Mutational analysis of a minibinder against a DUF4258 domain-containing protein

The target was a DUF4258 domain-containing protein from the Patescibacteria group.

Target sequence: MKSFKYPKNSQDIVWTKNAKEKMRFYNLSESRLKKILFNPERKEKGIALGTIAVMQTTGSPKHPTEIWLMYQEINNKKKIIAVWRYPGKSPIPFDWGQTPETDLRKAA

Starting binder sequence: SDAEELEARLDEIAEMDPSSKEFKKALKKAGKFIVKLLKEGKLSTKEAVKILEKYEDHERMVNQLYGVIEVFKDQ

Predicted complex (target, then binder):
Amino acid sequence: MKSFKYPKNSQDIVWTKNAKEKMRFYNLSESRLKKILFNPERKEKGIALGTIAVMQTTGSPKHPTEIWLMYQEINNKKKIIAVWRYPGKSPIPFDWGQTPETDLRKAA
Amino acid sequence: SDAEELEARLDEIAEMDPSSKEFKKALKKAGKFIVKLLKEGKLSTKEAVKILEKYEDHERMVNQLYGVIEVFKDQ
């Protein structure tokens, strides 16, 4: 049986027990999650204070899936508190932190 | 019981459109209810996680509530 490489905490990122357990369950590497963290396709504000969920699409156009993680910003660190896969394409939620401030057309 | 009440709320949320305003409102209320039970010692974080494991196929609901529990643990 191949062992899973658990991530280690750094100056910038803290991994909770729940996050590490879900990384093993979904077979998601630290490297893969960092790509999402630093280049998310979508961000959703969480219901818990100071939490943000981010994602990237994976799979194929015919069979898309999503990889998600949720973090809390604490003391200039990102604490990773949840990790999951979503089958297919998740619906965009009503008013969950989609902000237009990065919409360049509105800025013009 | 309080655990049964929590499960009843989650069952209702599980039937909602997870992109809807209704879902967001109900989810926030369930999060507040979980925090209340944790603060009063009527539910442990371990028990809350075990209840949520029943709903893993409702990804948005369950992972938002995992977030609520994790934030509570930091306090």

All structures and effects on binding were computational predictions, not measurements.

The first mutant combined Lys28Val, Gln64Asn and Tyr66Arg. Binder Lys28 had rested on target Ile47, and Tyr66 had grazed target Asn18 and Lys22. Gln64, in helix 4, had hydrogen-bonded to the target's Ile47 backbone and packed against its Gly46, Ile47, Met70 and Trp96. The mutations were predicted to render the binder more potent, and it became the incumbent. Val28 and Asn64 kept the Ile47 contacts, Arg66 hydrogen-bonded to Asn18, and binder Lys32 and Val35 reached target Leu104. Shorter side chains may have let the helices settle differently, though no mutation was tested alone.

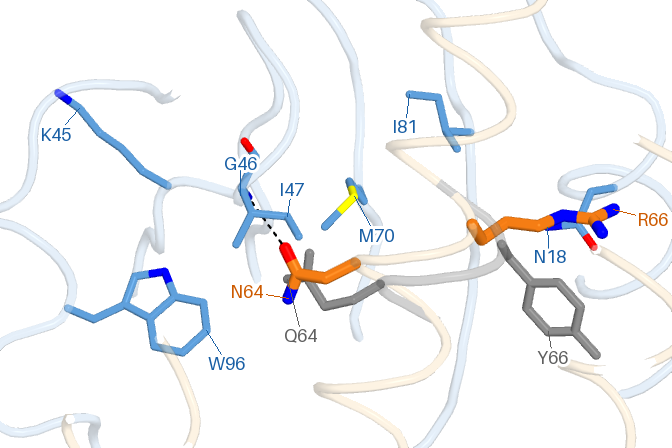
Gln64Asn and Tyr66Arg near target Asn18, Ile47 and Trp96, with old side chains gray, new ones orange and target residues blue. In every panel, a dashed line is a polar contact in that particular model; the text counts only contacts that most of the models share.

The next mutant carried Lys39Gln, Arg66Gln, Gly67Trp and Glu70Val. Lys39 had hydrogen-bonded to the backbone of target Arg105, and Arg66 to target Asn18. Gly67 had lain just beside target Ala48, Met70 and Ile81, and Glu70 against Ile81. Predicted engagement faded sharply, and no reliable complex emerged. Tryptophan may have been too bulky for the space left by glycine.

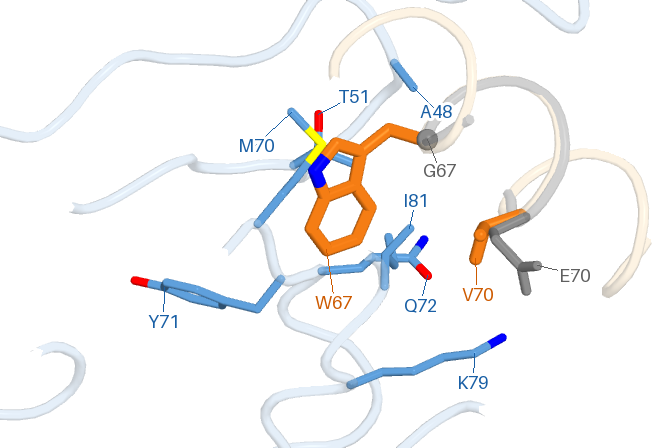
Gly67Trp and Glu70Val overlaid on the earlier pose, near target Ala48, Met70 and Ile81.

Glu56Asp, Glu59Asp and Arg66Leu altered a salt bridge to target Lys22, packing on target Trp84 and Tyr86, and the Asn18 hydrogen bond, respectively. In the prediction this mutant looked like a wash, and the incumbent stayed. Asp56 made no stable contact and Leu66 only brushed target Asn18 and Ile81, while Asp59 hydrogen-bonded to Trp84. Either the lost interactions mattered little or the new bond offset them.

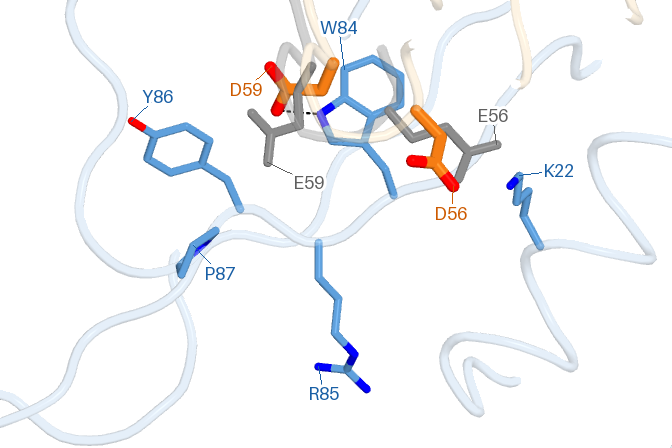
Glu59Asp and Glu56Asp near target Lys22, Trp84 and Tyr86.

Ser19Gly, Lys24Leu, Lys39Arg and Glu70Gln came next. Loop residue Ser19 had touched target Pro91 and formed a backbone hydrogen bond with target Phe94. Lys24, in helix 2, had packed against and hydrogen-bonded to target Trp96 and Thr99, while Lys39 and Glu70 had met target Arg105 and Ile81. Swapping in the new residues left a stronger predicted binder, which became the incumbent. Gly19 kept the backbone bond, binder Pro18 took up Pro91, Gln70 stayed on Ile81, and Arg39 had no lasting partner. Leu24 packed on both Phe94 and Trp96, so a nonpolar side chain plausibly suited this aromatic patch, although its effect was not isolated.

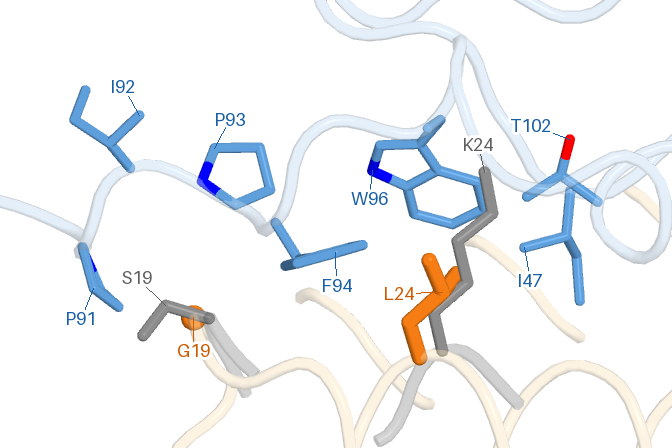
Lys24Leu and Ser19Gly near target Pro91, Phe94 and Trp96.

Another mutant combined Leu24Ile, Glu59Gln and Arg60Gln. Leu24 had lain on the target's aromatic patch and Glu59 on its Trp84 and Tyr86. Arg60, though near target Arg42, had formed a salt bridge with target Glu44, hydrogen-bonded to the Pro91 backbone and packed on Pro93. This variant was a far weaker predicted binder than the incumbent. Ile24 lost Phe94, and Gln60 merely skimmed target Ser90 and Pro91. Gln59 gained hydrogen bonds to target Tyr26 and the Arg85 backbone, apparently too little to compensate.

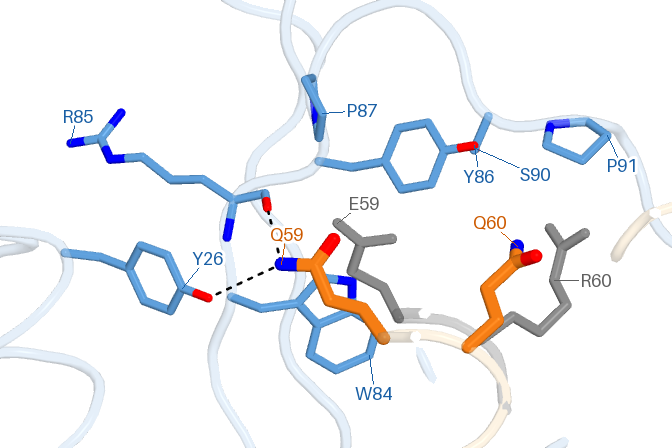
Glu59Gln and Arg60Gln near target Tyr26, Trp84 and Pro91.

Asp17Ser and Ser20Arg changed loop residues in light contact with target Pro91 and Phe94, and the accompanying Arg66His replaced the partner of target Asn18. This binder was expected to bind far less avidly than the incumbent, and it could not be placed reliably. The contacts did not explain this. Since a mutant with Leu66 had held level, the loop mutations were reasonable suspects.

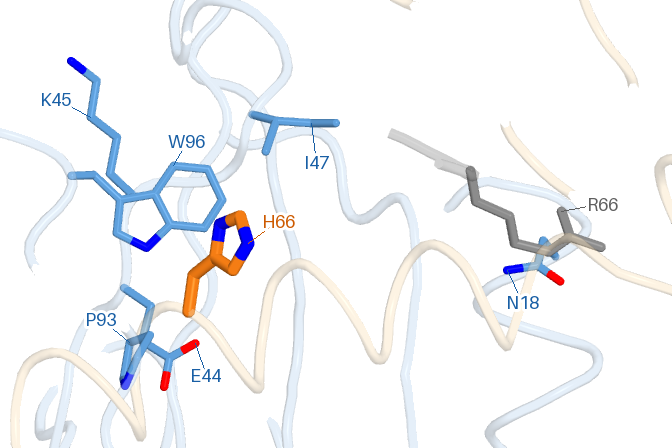
Arg66His overlaid on the earlier pose, with target Asn18, Ile47 and Trp96.

Lys21Tyr, Leu27Phe and Arg66Ser replaced side chains that had touched target Phe94, Ile47 and Asn18, respectively. The mutations were predicted to render the binder much less potent, with no dependable binding geometry. The new aromatic rings on helix 2 may have crowded surfaces that accommodated the more flexible lysine and leucine.

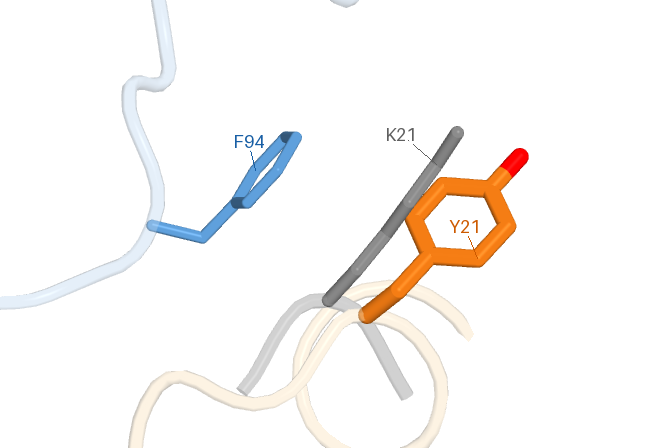
Lys21Tyr overlaid on the earlier pose, beside target Phe94.

The following mutant carried Gly31Glu, Val68Tyr, Val71Ile and Phe72Leu. Gly31 had bordered target Leu104, Val68 had packed on target Ile47 and Leu104, Val71 had met target Ala48, and Phe72 had no regular partner. Modelled engagement fell steeply, and the arrangement became uncertain. Glu31 and Tyr68 probably put too much bulk and polarity beside nonpolar Leu104.

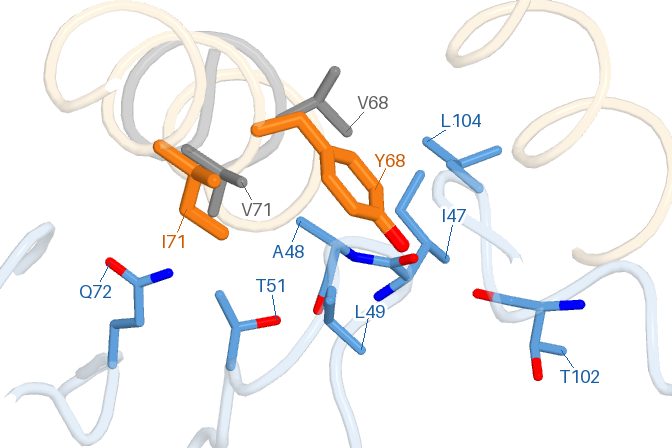
Val68Tyr and Val71Ile overlaid on the earlier pose, near target Ile47, Ala48 and Leu104.

Pro18Leu, Lys21Phe, Leu24Gln and Arg39Gln were tested together. Pro18 had touched target Pro91, Lys21 and Leu24 had shared target Phe94, with Leu24 also on Trp96, and Arg39 had been free. Computationally, the mutant looked like a large step backward and yielded no trustworthy complex. Polar glutamine may have suited the aromatic patch poorly, and losing proline may have loosened the binder's loop.

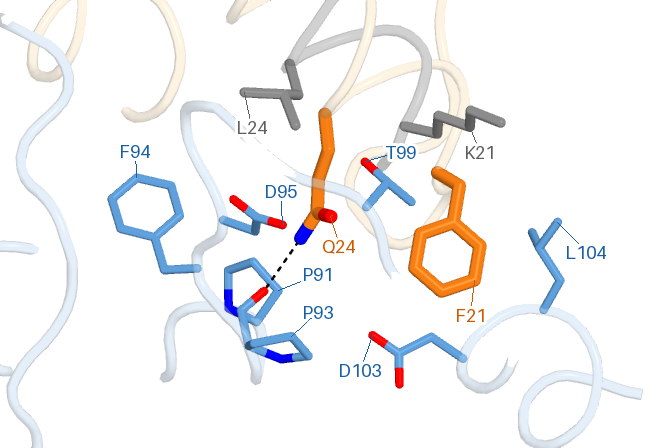
Leu24Gln and Lys21Phe with target Pro91, Pro93 and Phe94.

Pro18Leu was also combined with Arg60Lys and Val71Gln. Here the original residues had contacted target Pro91, the Glu44 and Pro91 site, and Ala48, respectively. Swapping them out left a much weaker predicted binder without a settled position. Lysine kept the charge but lacked arginine's broad hydrogen-bonding head, which may have been needed to span Glu44 and Pro91. Either other mutation could also have been responsible.

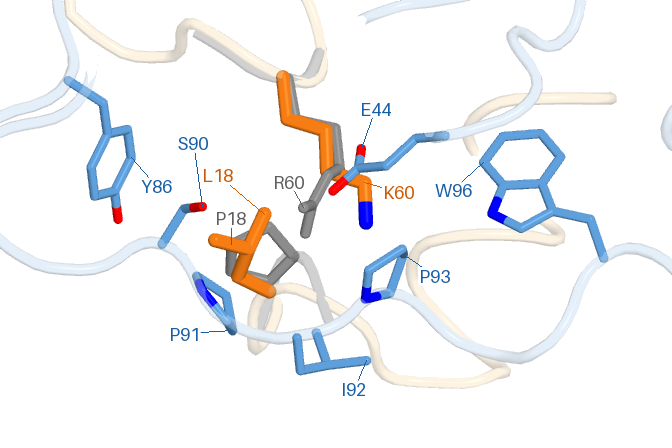
Arg60Lys and Pro18Leu overlaid on the earlier pose, near target Glu44, Pro91 and Pro93.

Gly19Phe, Ser20Trp and Phe72Tyr followed. Gly19 had made the backbone bond to target Phe94, Ser20 had grazed that residue, and Phe72 had lacked a consistent contact. The variant was a far weaker predicted binder than the incumbent, and its placement was unresolved. Adjacent large rings may have distorted the loop or kept its backbone from reaching the target's.

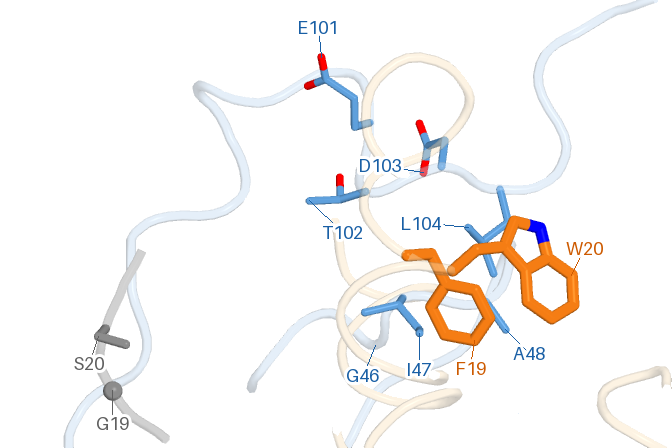
Gly19Phe and Ser20Trp overlaid on the earlier pose, with target Ile47, Glu101 and Leu104.

Glu59Ile, Val68Leu, Gln70Met and Asp74Met all lay in helix 4. The old residues had touched target Trp84 and Tyr86, Ile47 and Leu104, Ile81, and Lys79, respectively, the last through a salt bridge. This binder was expected to bind much less avidly than the incumbent. Ile59 additionally reached target Pro87 and Leu68 reached Ala48, while Met70 moved to target Thr16 and Asn18. Met74 only packed against Lys79, and binder Glu56 lost its salt bridge to target Lys22. Extra nonpolar contact apparently did not make up for the lost charge pairs and shifted packing.

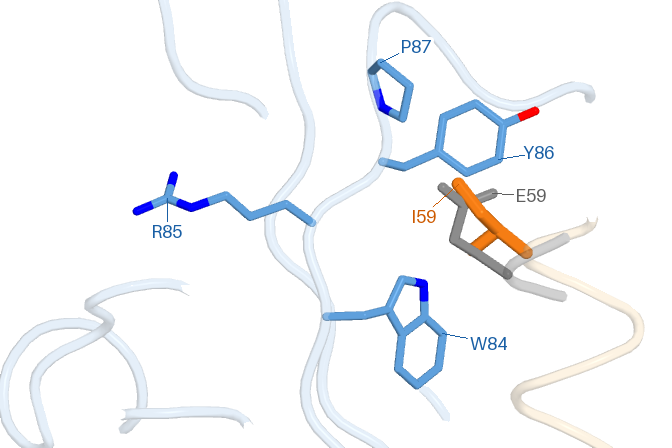
Glu59Ile near target Trp84, Tyr86 and Pro87.

Pro18Met, Lys21Leu, Leu27Phe and Asp74Pro replaced residues that had met target Pro91, Phe94, Ile47 and Lys79, respectively. The set was predicted to render the binder far less potent, and no credible complex formed. Proline could not pair with Lys79 and may have disturbed the end of helix 4. Phe27 had also featured in an earlier steep decline, though never alone.

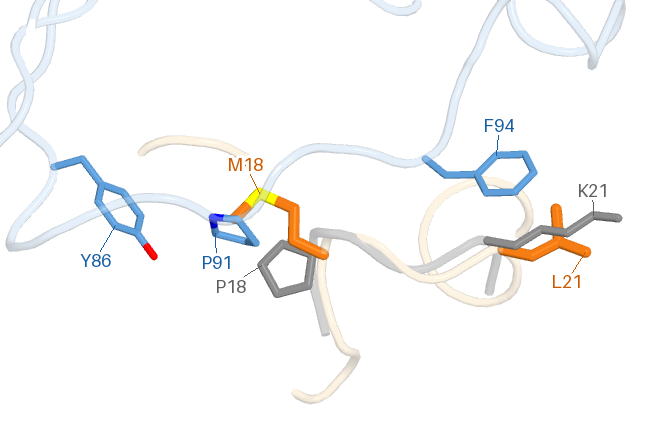
Lys21Leu and Pro18Met overlaid on the earlier pose, near target Tyr86, Pro91 and Phe94.

Lys21Phe, Leu24Trp, Leu27Met and Lys32Ile ran along helix 2, where the old side chains had covered target Phe94, Trp96, Ile47 and Leu104. Predicted engagement dropped greatly, leaving the orientation undetermined. Greater hydrophobicity was evidently not enough, and the rings at binder positions 21 and 24 may have overfilled the space around Phe94.

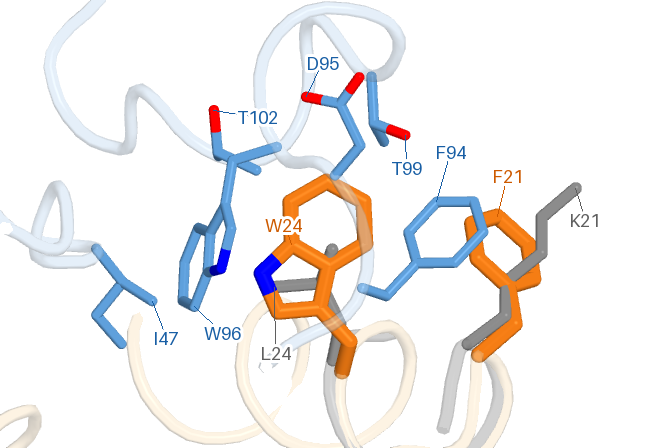
Leu24Trp and Lys21Phe overlaid on the earlier pose, near target Ile47, Phe94 and Trp96.

A further mutant carried Leu24Thr, Val28Leu, Arg60Val and Asn64Ile. Leu24 had rested on the aromatic patch and Val28 on target Glu101, while Arg60 and Asn64 had hydrogen-bonded to the target backbone at Pro91 and Ile47. It looked like a major step backward in the prediction, with no convincing docked arrangement. Valine and isoleucine side chains could supply neither those bonds nor the salt bridge to target Glu44, a likely cause.

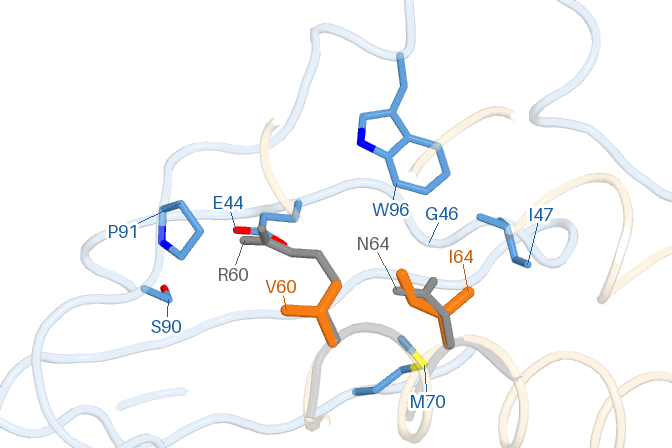
Arg60Val and Asn64Ile overlaid on the earlier pose, near target Glu44, Ile47 and Pro91.

Asp17Asn, Glu56Asp, Asn63Thr and Asp74Glu were then introduced. Asp17 had brushed target Pro91, Asn63 had packed on target Ala82 and Trp84, and Glu56 and Asp74 had formed salt bridges with target Lys22 and Lys79. Swapping in these residues left a weaker predicted binder. All those contacts survived, although binder Gln75 lost target Arg105, so the contacts offered no clear explanation.

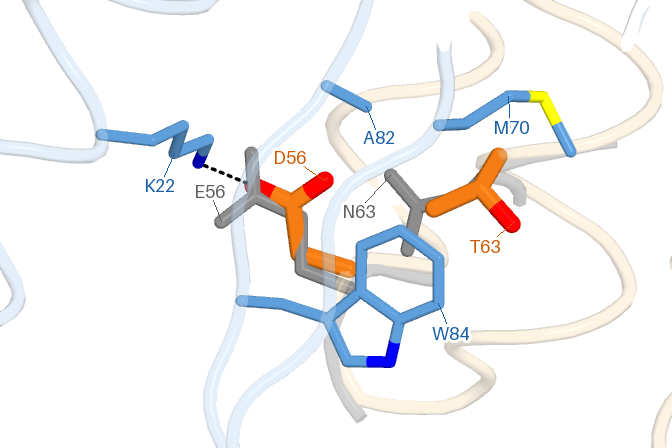
Asn63Thr and Glu56Asp near target Lys22, Ala82 and Trp84.

Leu27Glu, Glu56Asp and Val71Ile changed the partners of target Ile47, Lys22 and Ala48, respectively. This variant was a weaker predicted binder than the incumbent. Ile71 extended to target Leu49 and Gln72, but Asp56 lost the salt bridge and binder Arg60 lost its bond to target Pro91. Glu27 stayed on Ile47, and placing a charge against that nonpolar side chain may have been costly.

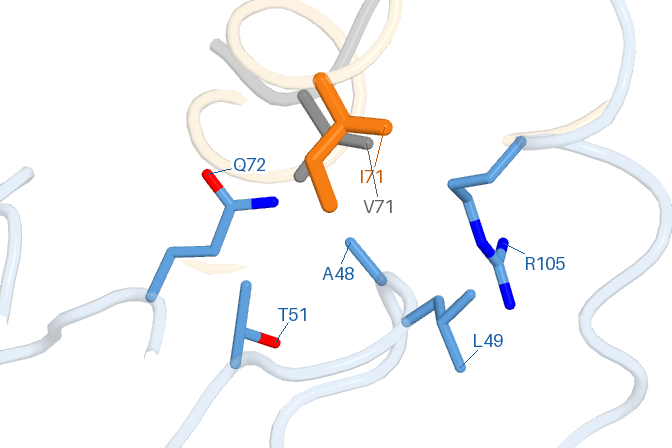
Val71Ile near target Ala48, Leu49 and Gln72.

The best design overall carried Lys28Val, Gln64Asn and Tyr66Arg from the first mutant, and Ser19Gly, Lys24Leu, Lys39Arg and Glu70Gln from the fourth. It was predicted to bind far better than the starting binder, through a confidently modelled interface.

Final binder sequence: SDAEELEARLDEIAEMDPGSKEFLKALVKAGKFIVKLLREGKLSTKEAVKILEKYEDHERMVNNLRGVIQVFKDQ

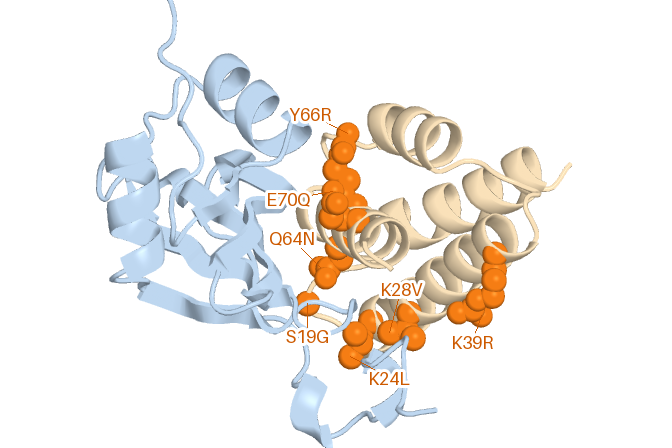
The final complex, with the target pale blue, the binder pale orange and side chains that differ from the start as orange spheres.

Because mutations always came in groups, the preferences at single positions remained inferences. The predictions favored moderately sized nonpolar side chains on the target's hydrophobic surfaces: binder Leu24 on Phe94 and Trp96, Leu27 on Ile47, Val68 on Ile47 and Leu104, and Val71 on Ala48. They also favored a compact binder loop, with Pro18 on target Pro91 and Gly19 bonded to the Phe94 backbone, followed by a flexible Lys21 against Phe94.

On helix 4, the predictions favored polar side chains: Arg60 spanning target Glu44 and Pro91, Asn64 bonded to the Ile47 backbone, an acid at position 59 beside Trp84, and Asp74 paired with Lys79. Binder Arg66 and the Glu56 salt bridge appeared more negotiable. The changes to avoid were new aromatic bulk at binder positions 19 to 21, 24, 27, 67 and 68, replacement of Arg60, and wholesale exchange of polar contacts for hydrophobic ones, each of which occurred only in mutants predicted to bind far more weakly.